Interviewer: The site is marked by a phenylalanine on a helix, flanked by charged residues. It belongs to a response regulator from Pseudomonadota, or perhaps one domain of it.

The target is: MTTNHTLLVVEDDEPKLRSIIGFLSEIVRRDIAIVSAESLTSAVSVLSSTNVVFVVVDMSIPTFDLTKDRRGGGPPQGFGGADILRFIDSETETTKSVVLTQYEEFVLRQGDMRRDPRGLEEALRSELDDRFFGVIHYAGQHGAWRQSLKEILERLALTEPI

The starting binder, a nanobody, is: QVQLQESGGGLVQSGGSLRLSCAASRNISSIFFMGWYRQAPGNQRELVASIFNDGRIHYVDSVKGRFTISRDIAENTVYLQMNSLNPEDTAVYYCKGVTLERGKFTSYWGKGTQVTVSS

Computed backbone of the complex, before any changes:
Amino acid sequence: MTTNHTLLVVEDDEPKLRSIIGFLSEIVRRDIAIVSAESLTSAVSVLSSTNVVFVVVDMSIPTFDLTKDRRGGGPPQGFGGADILRFIDSETETTKSVVLTQYEEFVLRQGDMRRDPRGLEEALRSELDDRFFGVIHYAGQHGAWRQSLKEILERLALTEPI
Amino acid sequence: QVQLQESGGGLVQSGGSLRLSCAASRNISSIFFMGWYRQAPGNQRELVASIFNDGRIHYVDSVKGRFTISRDIAENTVYLQMNSLNPEDTAVYYCKGVTLERGKFTSYWGKGTQVTVSS
């Protein structure tokens, strides 16, 4: 059973990352490695070097690790989590994804801003294929996002039975 | 838009070394991701090593400590130094480049260069 399956969490906010990893560690199948990345380049490295079956994406991540860029503010060379989703869409065939984000406003490309999770989801679904599972709003460590994420993972058979 | 040409492959004895080159048709500092992949007969193509436009480098575990990726921006070339080669490293080695422009990723592949490691 030495499978090389990976679930990737892309998040640069340490408290949020710990919260997400803690929850995933409780529910994800034991044969799936949970790996994190804090930036676009770190995420692409994992996506390119391992068999990533699922990605949890924060929309507001820097292009480079925190020591080189600021979280959540600006797109230095791209559009944060949107670029990760675009990479998944163009460079993988089976990797699935969901957005888990705490921000209310999102810039997808020059001149294209979305002001809420529903509008963000609509825009992303118009651009991406059906491997994108939608947008979940993160409203704290114990919010509804836990159940929403669990339901997606269960549909994909990525959780332990029961 | 980007042409990639590998060179430096060949036949080498186990324990030996080779240096692969990937010449790019444009400025490699503007290419988001460049990587070396390999494909043995009957297997899928797999990543070996990668270098990003910011200089960040990654290796897969099977080559870590034996292979070194580097670049020469003036020559628009990425290199793979392969040391302590063993027969399991036998494969066609491909150079891949990925550009990211205005939120669009585009991939380019070289034609490959054969590396054969004899026992």

Numbering runs sequentially along each chain, with no antibody scheme. What kind of evidence do we have?

Designer: Every structure and binding outcome here is computed, and none is measured. The site includes two helical stretches of the target, Leu40 to Ser49 and Asp83 to Glu91, which holds that phenylalanine, Phe87. Nearby are the loop residues Phe64 and Asp65.

Interviewer: What would you anticipate from F52Q in the binder?

Designer: A predicted decline. Binder Phe52, in CDR2, rests against target Thr41, Val44 and Ser45, whereas the glutamine variant finds no reliable pose. A flexible, polar side chain probably covers that patch poorly.

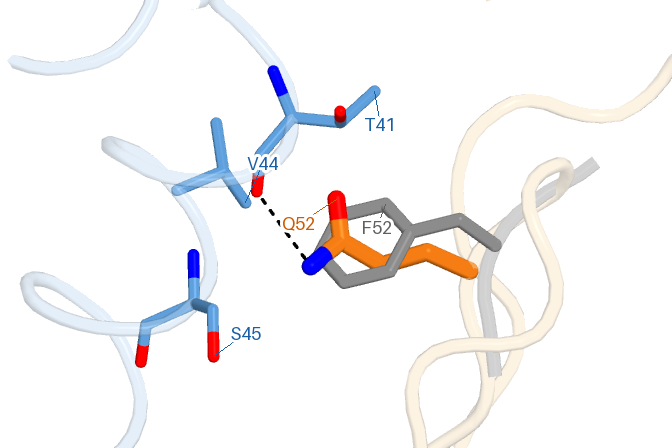
F52Q beside target Thr41, Val44 and Ser45, with the old side chain gray, the new one orange and target residues blue. The close-ups each come from a single predicted structure, whose polar contacts are dashed; the text follows the consensus of the predictions, so the two can differ.

Interviewer: Is D54N enhancing, neutral or detrimental?

Designer: Enhancing, by prediction, so it becomes the current lead. Both side chains at this CDR2 position lie against target Phe64. Asparagine keeps the size and drops the charge, which may suit an aromatic neighbour with the acidic Asp65 next door.

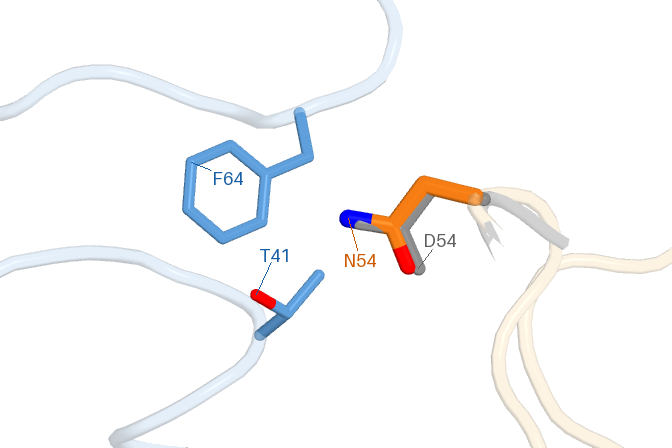
D54N with target Thr41 and Phe64.

Interviewer: Is F32G+N53L+G103A harmful or helpful?

Designer: Very harmful, the predictions suggest, and no dependable pose remains. In the current lead, Phe32 of CDR1 covers target Leu40, Thr41 and Val44. Asn53 in CDR2 has no steady partner, and Gly103 in CDR3 only grazes target Asp83 and Arg86. Losing the ring is the obvious suspect, but the three mutations cannot be separated.

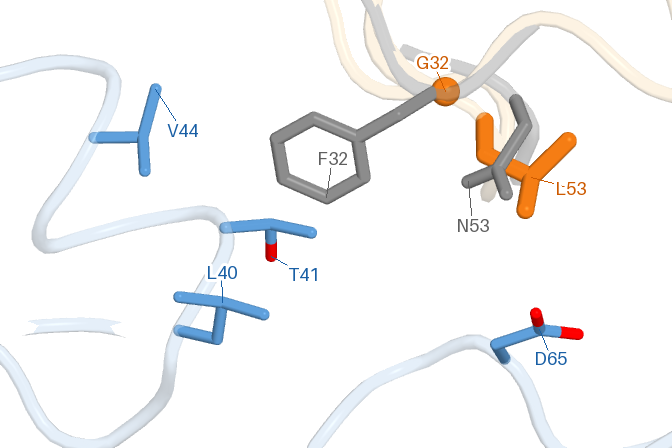
F32G and N53L, laid onto the earlier pose, with target Leu40, Thr41, Val44 and Asp65.

Interviewer: With F105S, would the nanobody hold the target more tightly or less?

Designer: Much less tightly, as modelled. Phe105 in CDR3 sits against target Asp83, Arg86 and Phe87, and with serine the binder cannot be placed with confidence. Serine is probably too small and polar to replace a ring that meets both an aromatic and an arginine.

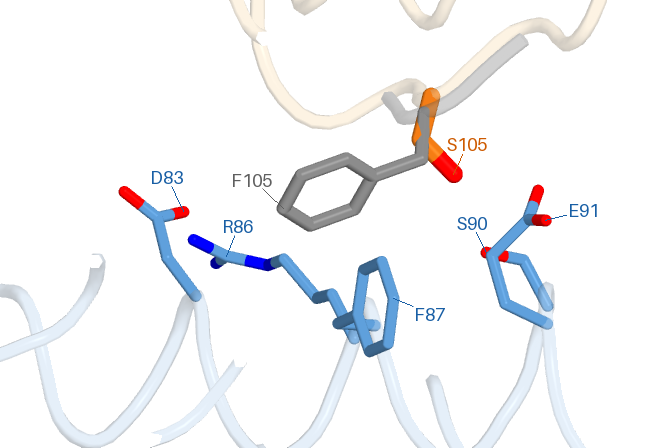
F105S, laid onto the earlier pose, near target Asp83, Arg86 and Phe87.

Interviewer: Is R56Y+L100D+F105Y deleterious?

Designer: Yes, severely so in the prediction, with no settled pose. In the current lead, Arg56 of CDR2 hydrogen-bonds to target Thr41, Leu100 of CDR3 brushes Leu40 and Asp83, and Phe105 fills its patch. The new aspartate might repel target Asp83, or either tyrosine might fit badly. The blame cannot be assigned.

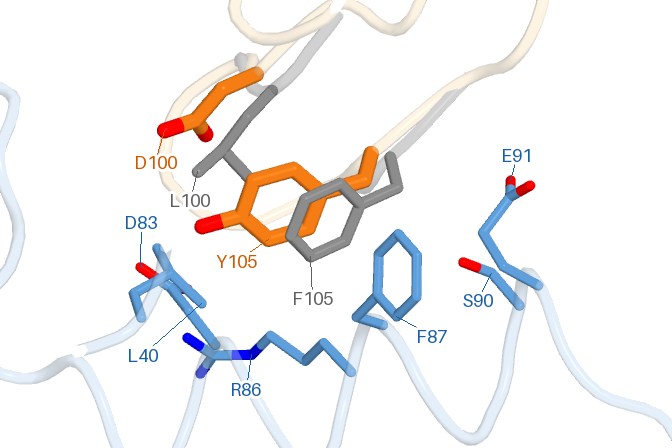
F105Y and L100D, laid onto the earlier pose, near target Leu40, Asp83, Arg86 and Phe87.

Interviewer: How does N54Y compare with the current lead?

Designer: Its predicted affinity falls far short. Asn54 lies against target Phe64, and the tyrosine variant has no trustworthy pose. Pairing two rings sounds attractive, but this spot may only accommodate something compact and polar.

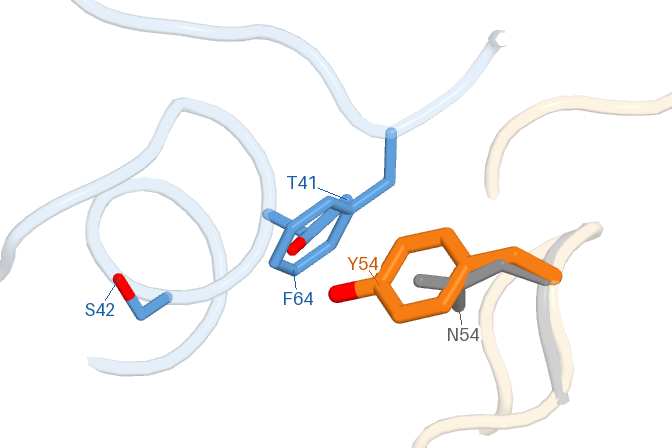
N54Y, laid onto the earlier pose, with target Thr41, Ser42 and Phe64.

Interviewer: What would you expect from M34I?

Designer: A predicted improvement, and it is carried forward. Neither residue at this CDR1 position holds a contact with the target, but the neighbouring binder Phe33 regains a contact with target Val44 that the starting design had. The stiffer, branched isoleucine may help position the loop from within.

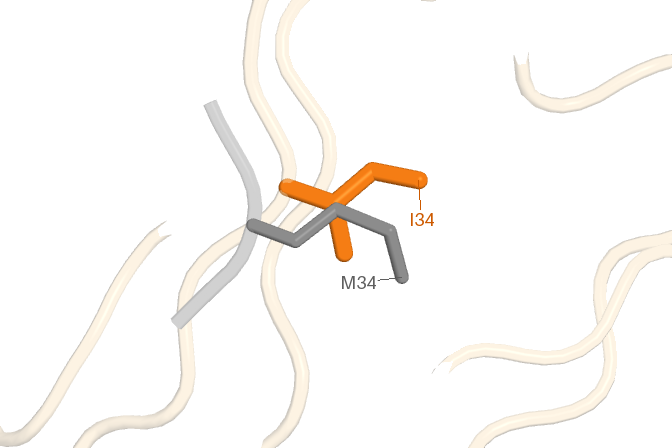
M34I, with no target residue close enough to be drawn.

Interviewer: How would you classify G103V?

Designer: Detrimental, in the model. Gly103 only skims target Asp83 and Arg86, while valine settles against Arg86. That added contact does not explain the decline. Perhaps CDR3 needs the backbone freedom of glycine here.

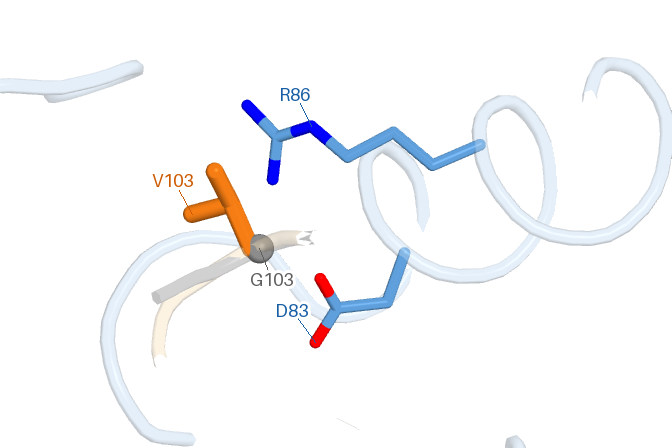
G103V with target Asp83 and Arg86.

Interviewer: Does S107F help or harm?

Designer: It is predicted to do great harm. Ser107 in CDR3 lightly touches target Glu91, and phenylalanine leaves the pose uncertain. A bulky nonpolar group may crowd that carboxylate, which forms a salt bridge with binder Lys96 in the starting design.

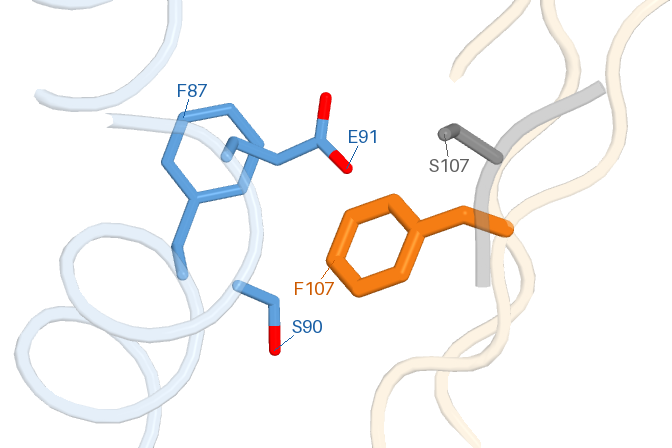
S107F near target Phe87, Ser90 and Glu91.

Interviewer: Hypothetically, would F52Y+T106L+S107M be better or worse?

Designer: Far worse, as computed, without a credible pose. Phe52 normally covers target Thr41 and Val44, while Thr106 and Ser107 in CDR3 just reach Glu91. Larger nonpolar residues beside that glutamate could be the trouble, consistent with S107F, but the added hydroxyl at 52 could matter too.

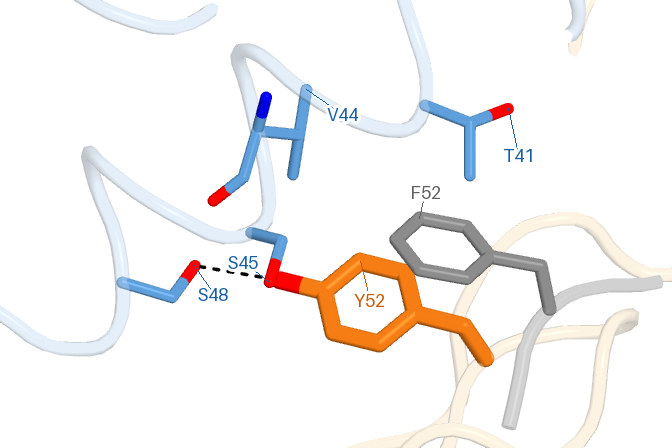
F52Y with target Thr41, Val44, Ser45 and Ser48.

Interviewer: Is N54L deleterious to binding?

Designer: Yes, strongly, according to the prediction. Leucine still meets target Phe64, as asparagine does, so the contacts offer no explanation. Taken with aspartate and tyrosine, it suggests that this position prefers a small, neutral, polar side chain.

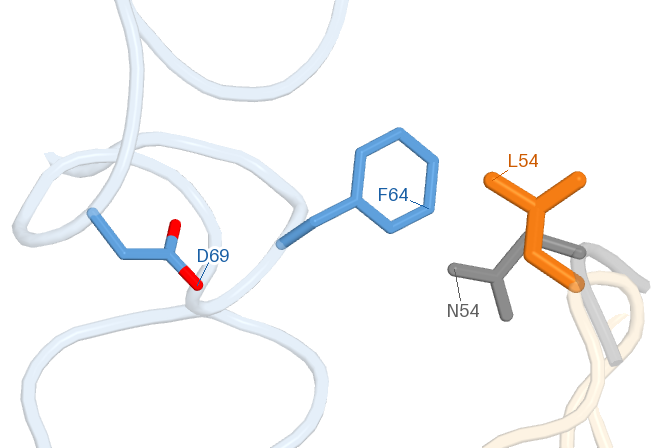
N54L with target Phe64 and Asp69.

Interviewer: How does V98I measure up against the current lead?

Designer: It is predicted to outperform it, and takes its place. Val98 in CDR3 makes only glancing contact with target Glu91, whereas isoleucine reaches Phe87. One extra carbon apparently brings the side chain to a suitable nonpolar partner.

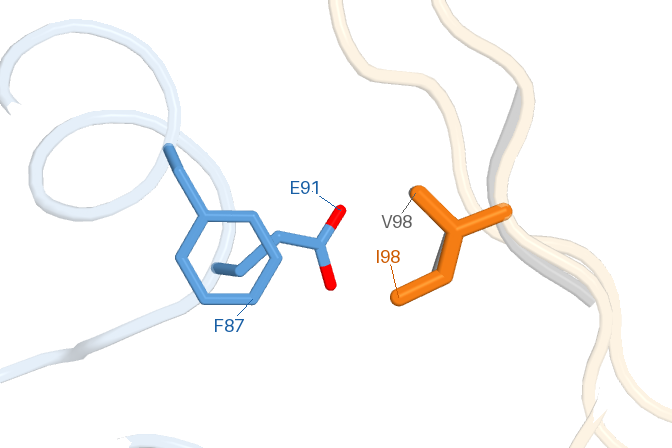
V98I with target Phe87 and Glu91.

Interviewer: What do you anticipate for H58F?

Designer: Essentially no predicted change, so the current lead stands. Both rings at this CDR2 position lie across target Ser45 and Ser49. Their flat shape seems to matter more than their polarity.

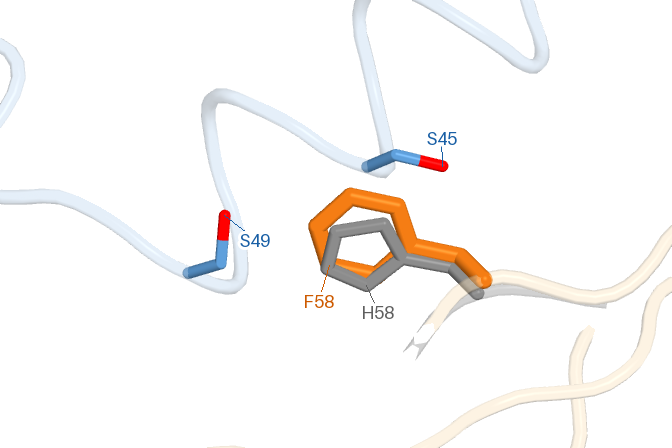
H58F with target Ser45 and Ser49.

Interviewer: Is S30D+R56G+H58F enhancing, neutral or detrimental?

Designer: Enhancing, in the model, and all three are kept. Position 30 in CDR1 has no stable target contact before or after, and Phe58 meets the same two serines. Arg56, at this stage, forms a salt bridge with target Asp65 but also presses against the like-charged Lys68. Glycine gives up both, and relieving that repulsion may outweigh the lost bridge. H58F alone is neutral, which points toward the other two mutations without singling out either.

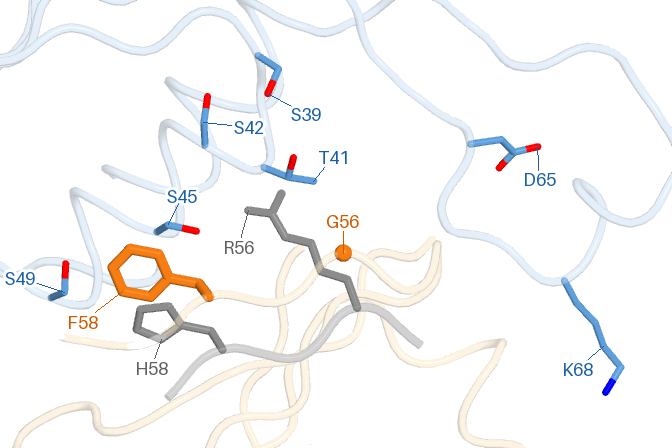
R56G and H58F near target Ser45, Ser49, Asp65 and Lys68.

Interviewer: Is F105D harmful or helpful?

Designer: Very harmful, by prediction. The ring's contacts with target Asp83, Arg86 and Phe87 give way to an unresolved pose. Aspartate could in principle pair with Arg86, but it removes the nonpolar surface and brings a negative charge near Asp83.

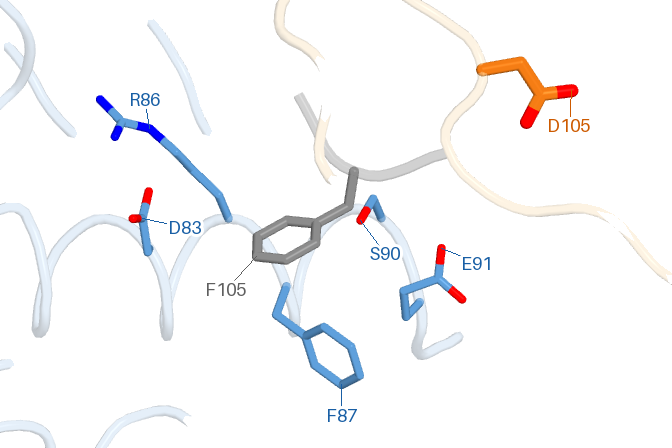
F105D, laid onto the earlier pose, near target Asp83, Arg86 and Phe87.

Interviewer: Suppose the nanobody carries F32M. Is it a weaker binder or a stronger one?

Designer: Much weaker, the model indicates. Phe32 spans target Leu40, Thr41 and Val44, and methionine yields no convincing pose. Since methionine is also nonpolar, the broad, rigid ring is probably what counts.

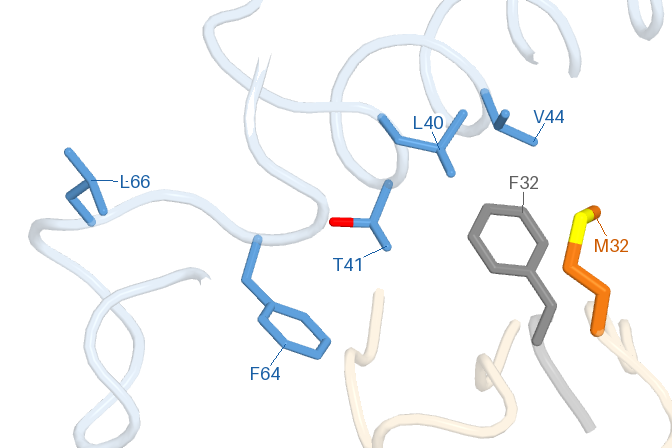
F32M near target Leu40, Thr41 and Val44.

Interviewer: Is F105V deleterious?

Designer: Yes, predicted binding declines. Valine keeps target Arg86 and Phe87, loses Asp83 and picks up Ser90, while the backbone of binder Gly103 gains a hydrogen bond to Arg86. Unlike serine or aspartate, it preserves a pose, so nonpolar character seems to do part of the ring's job.

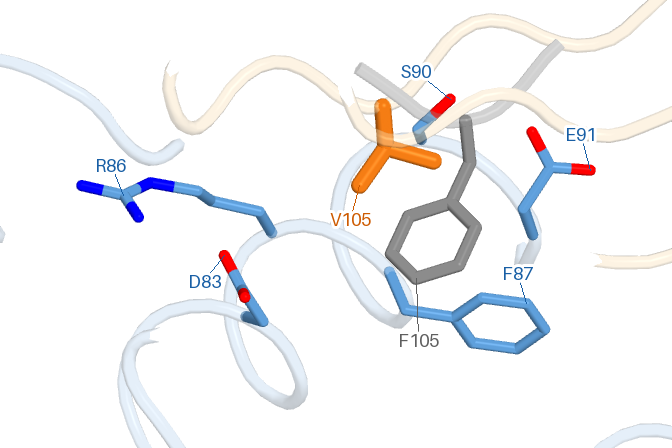
F105V near target Asp83, Arg86, Phe87 and Ser90.

Interviewer: Which design comes out best overall?

Designer: The one carrying S30D+M34I+D54N+R56G+H58F+V98I. It is predicted to bind far better than the start, with a confidently modelled interface.

Its sequence is: QVQLQESGGGLVQSGGSLRLSCAASRNISDIFFIGWYRQAPGNQRELVASIFNNGGIFYVDSVKGRFTISRDIAENTVYLQMNSLNPEDTAVYYCKGITLERGKFTSYWGKGTQVTVSS

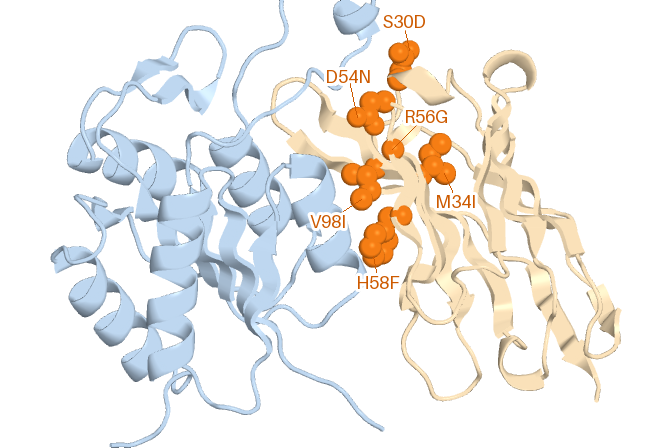
The final complex, with the target pale blue, the binder pale orange and the side chains that differ from the start as orange spheres.

Interviewer: What does this target want from a binder?

Designer: The predictions favor nonpolar cover for both helical stretches. On one, binder Phe32, Phe33 and Phe52 gather around target Val44, while framework Leu47 and a ring at 58 lie against the serines. On the other, binder Phe105 and Ile98 meet target Phe87, and Lys96 pairs with Glu91.

Around that core, they favor asparagine at binder position 54, isoleucine at 34, glycine at 103 and a small polar residue at 107. Gly56 and Asp30 have support only in combination. They argue against replacing the phenylalanines at 32, 52 or 105, putting nonpolar side chains at 54, or adding bulk beside target Glu91.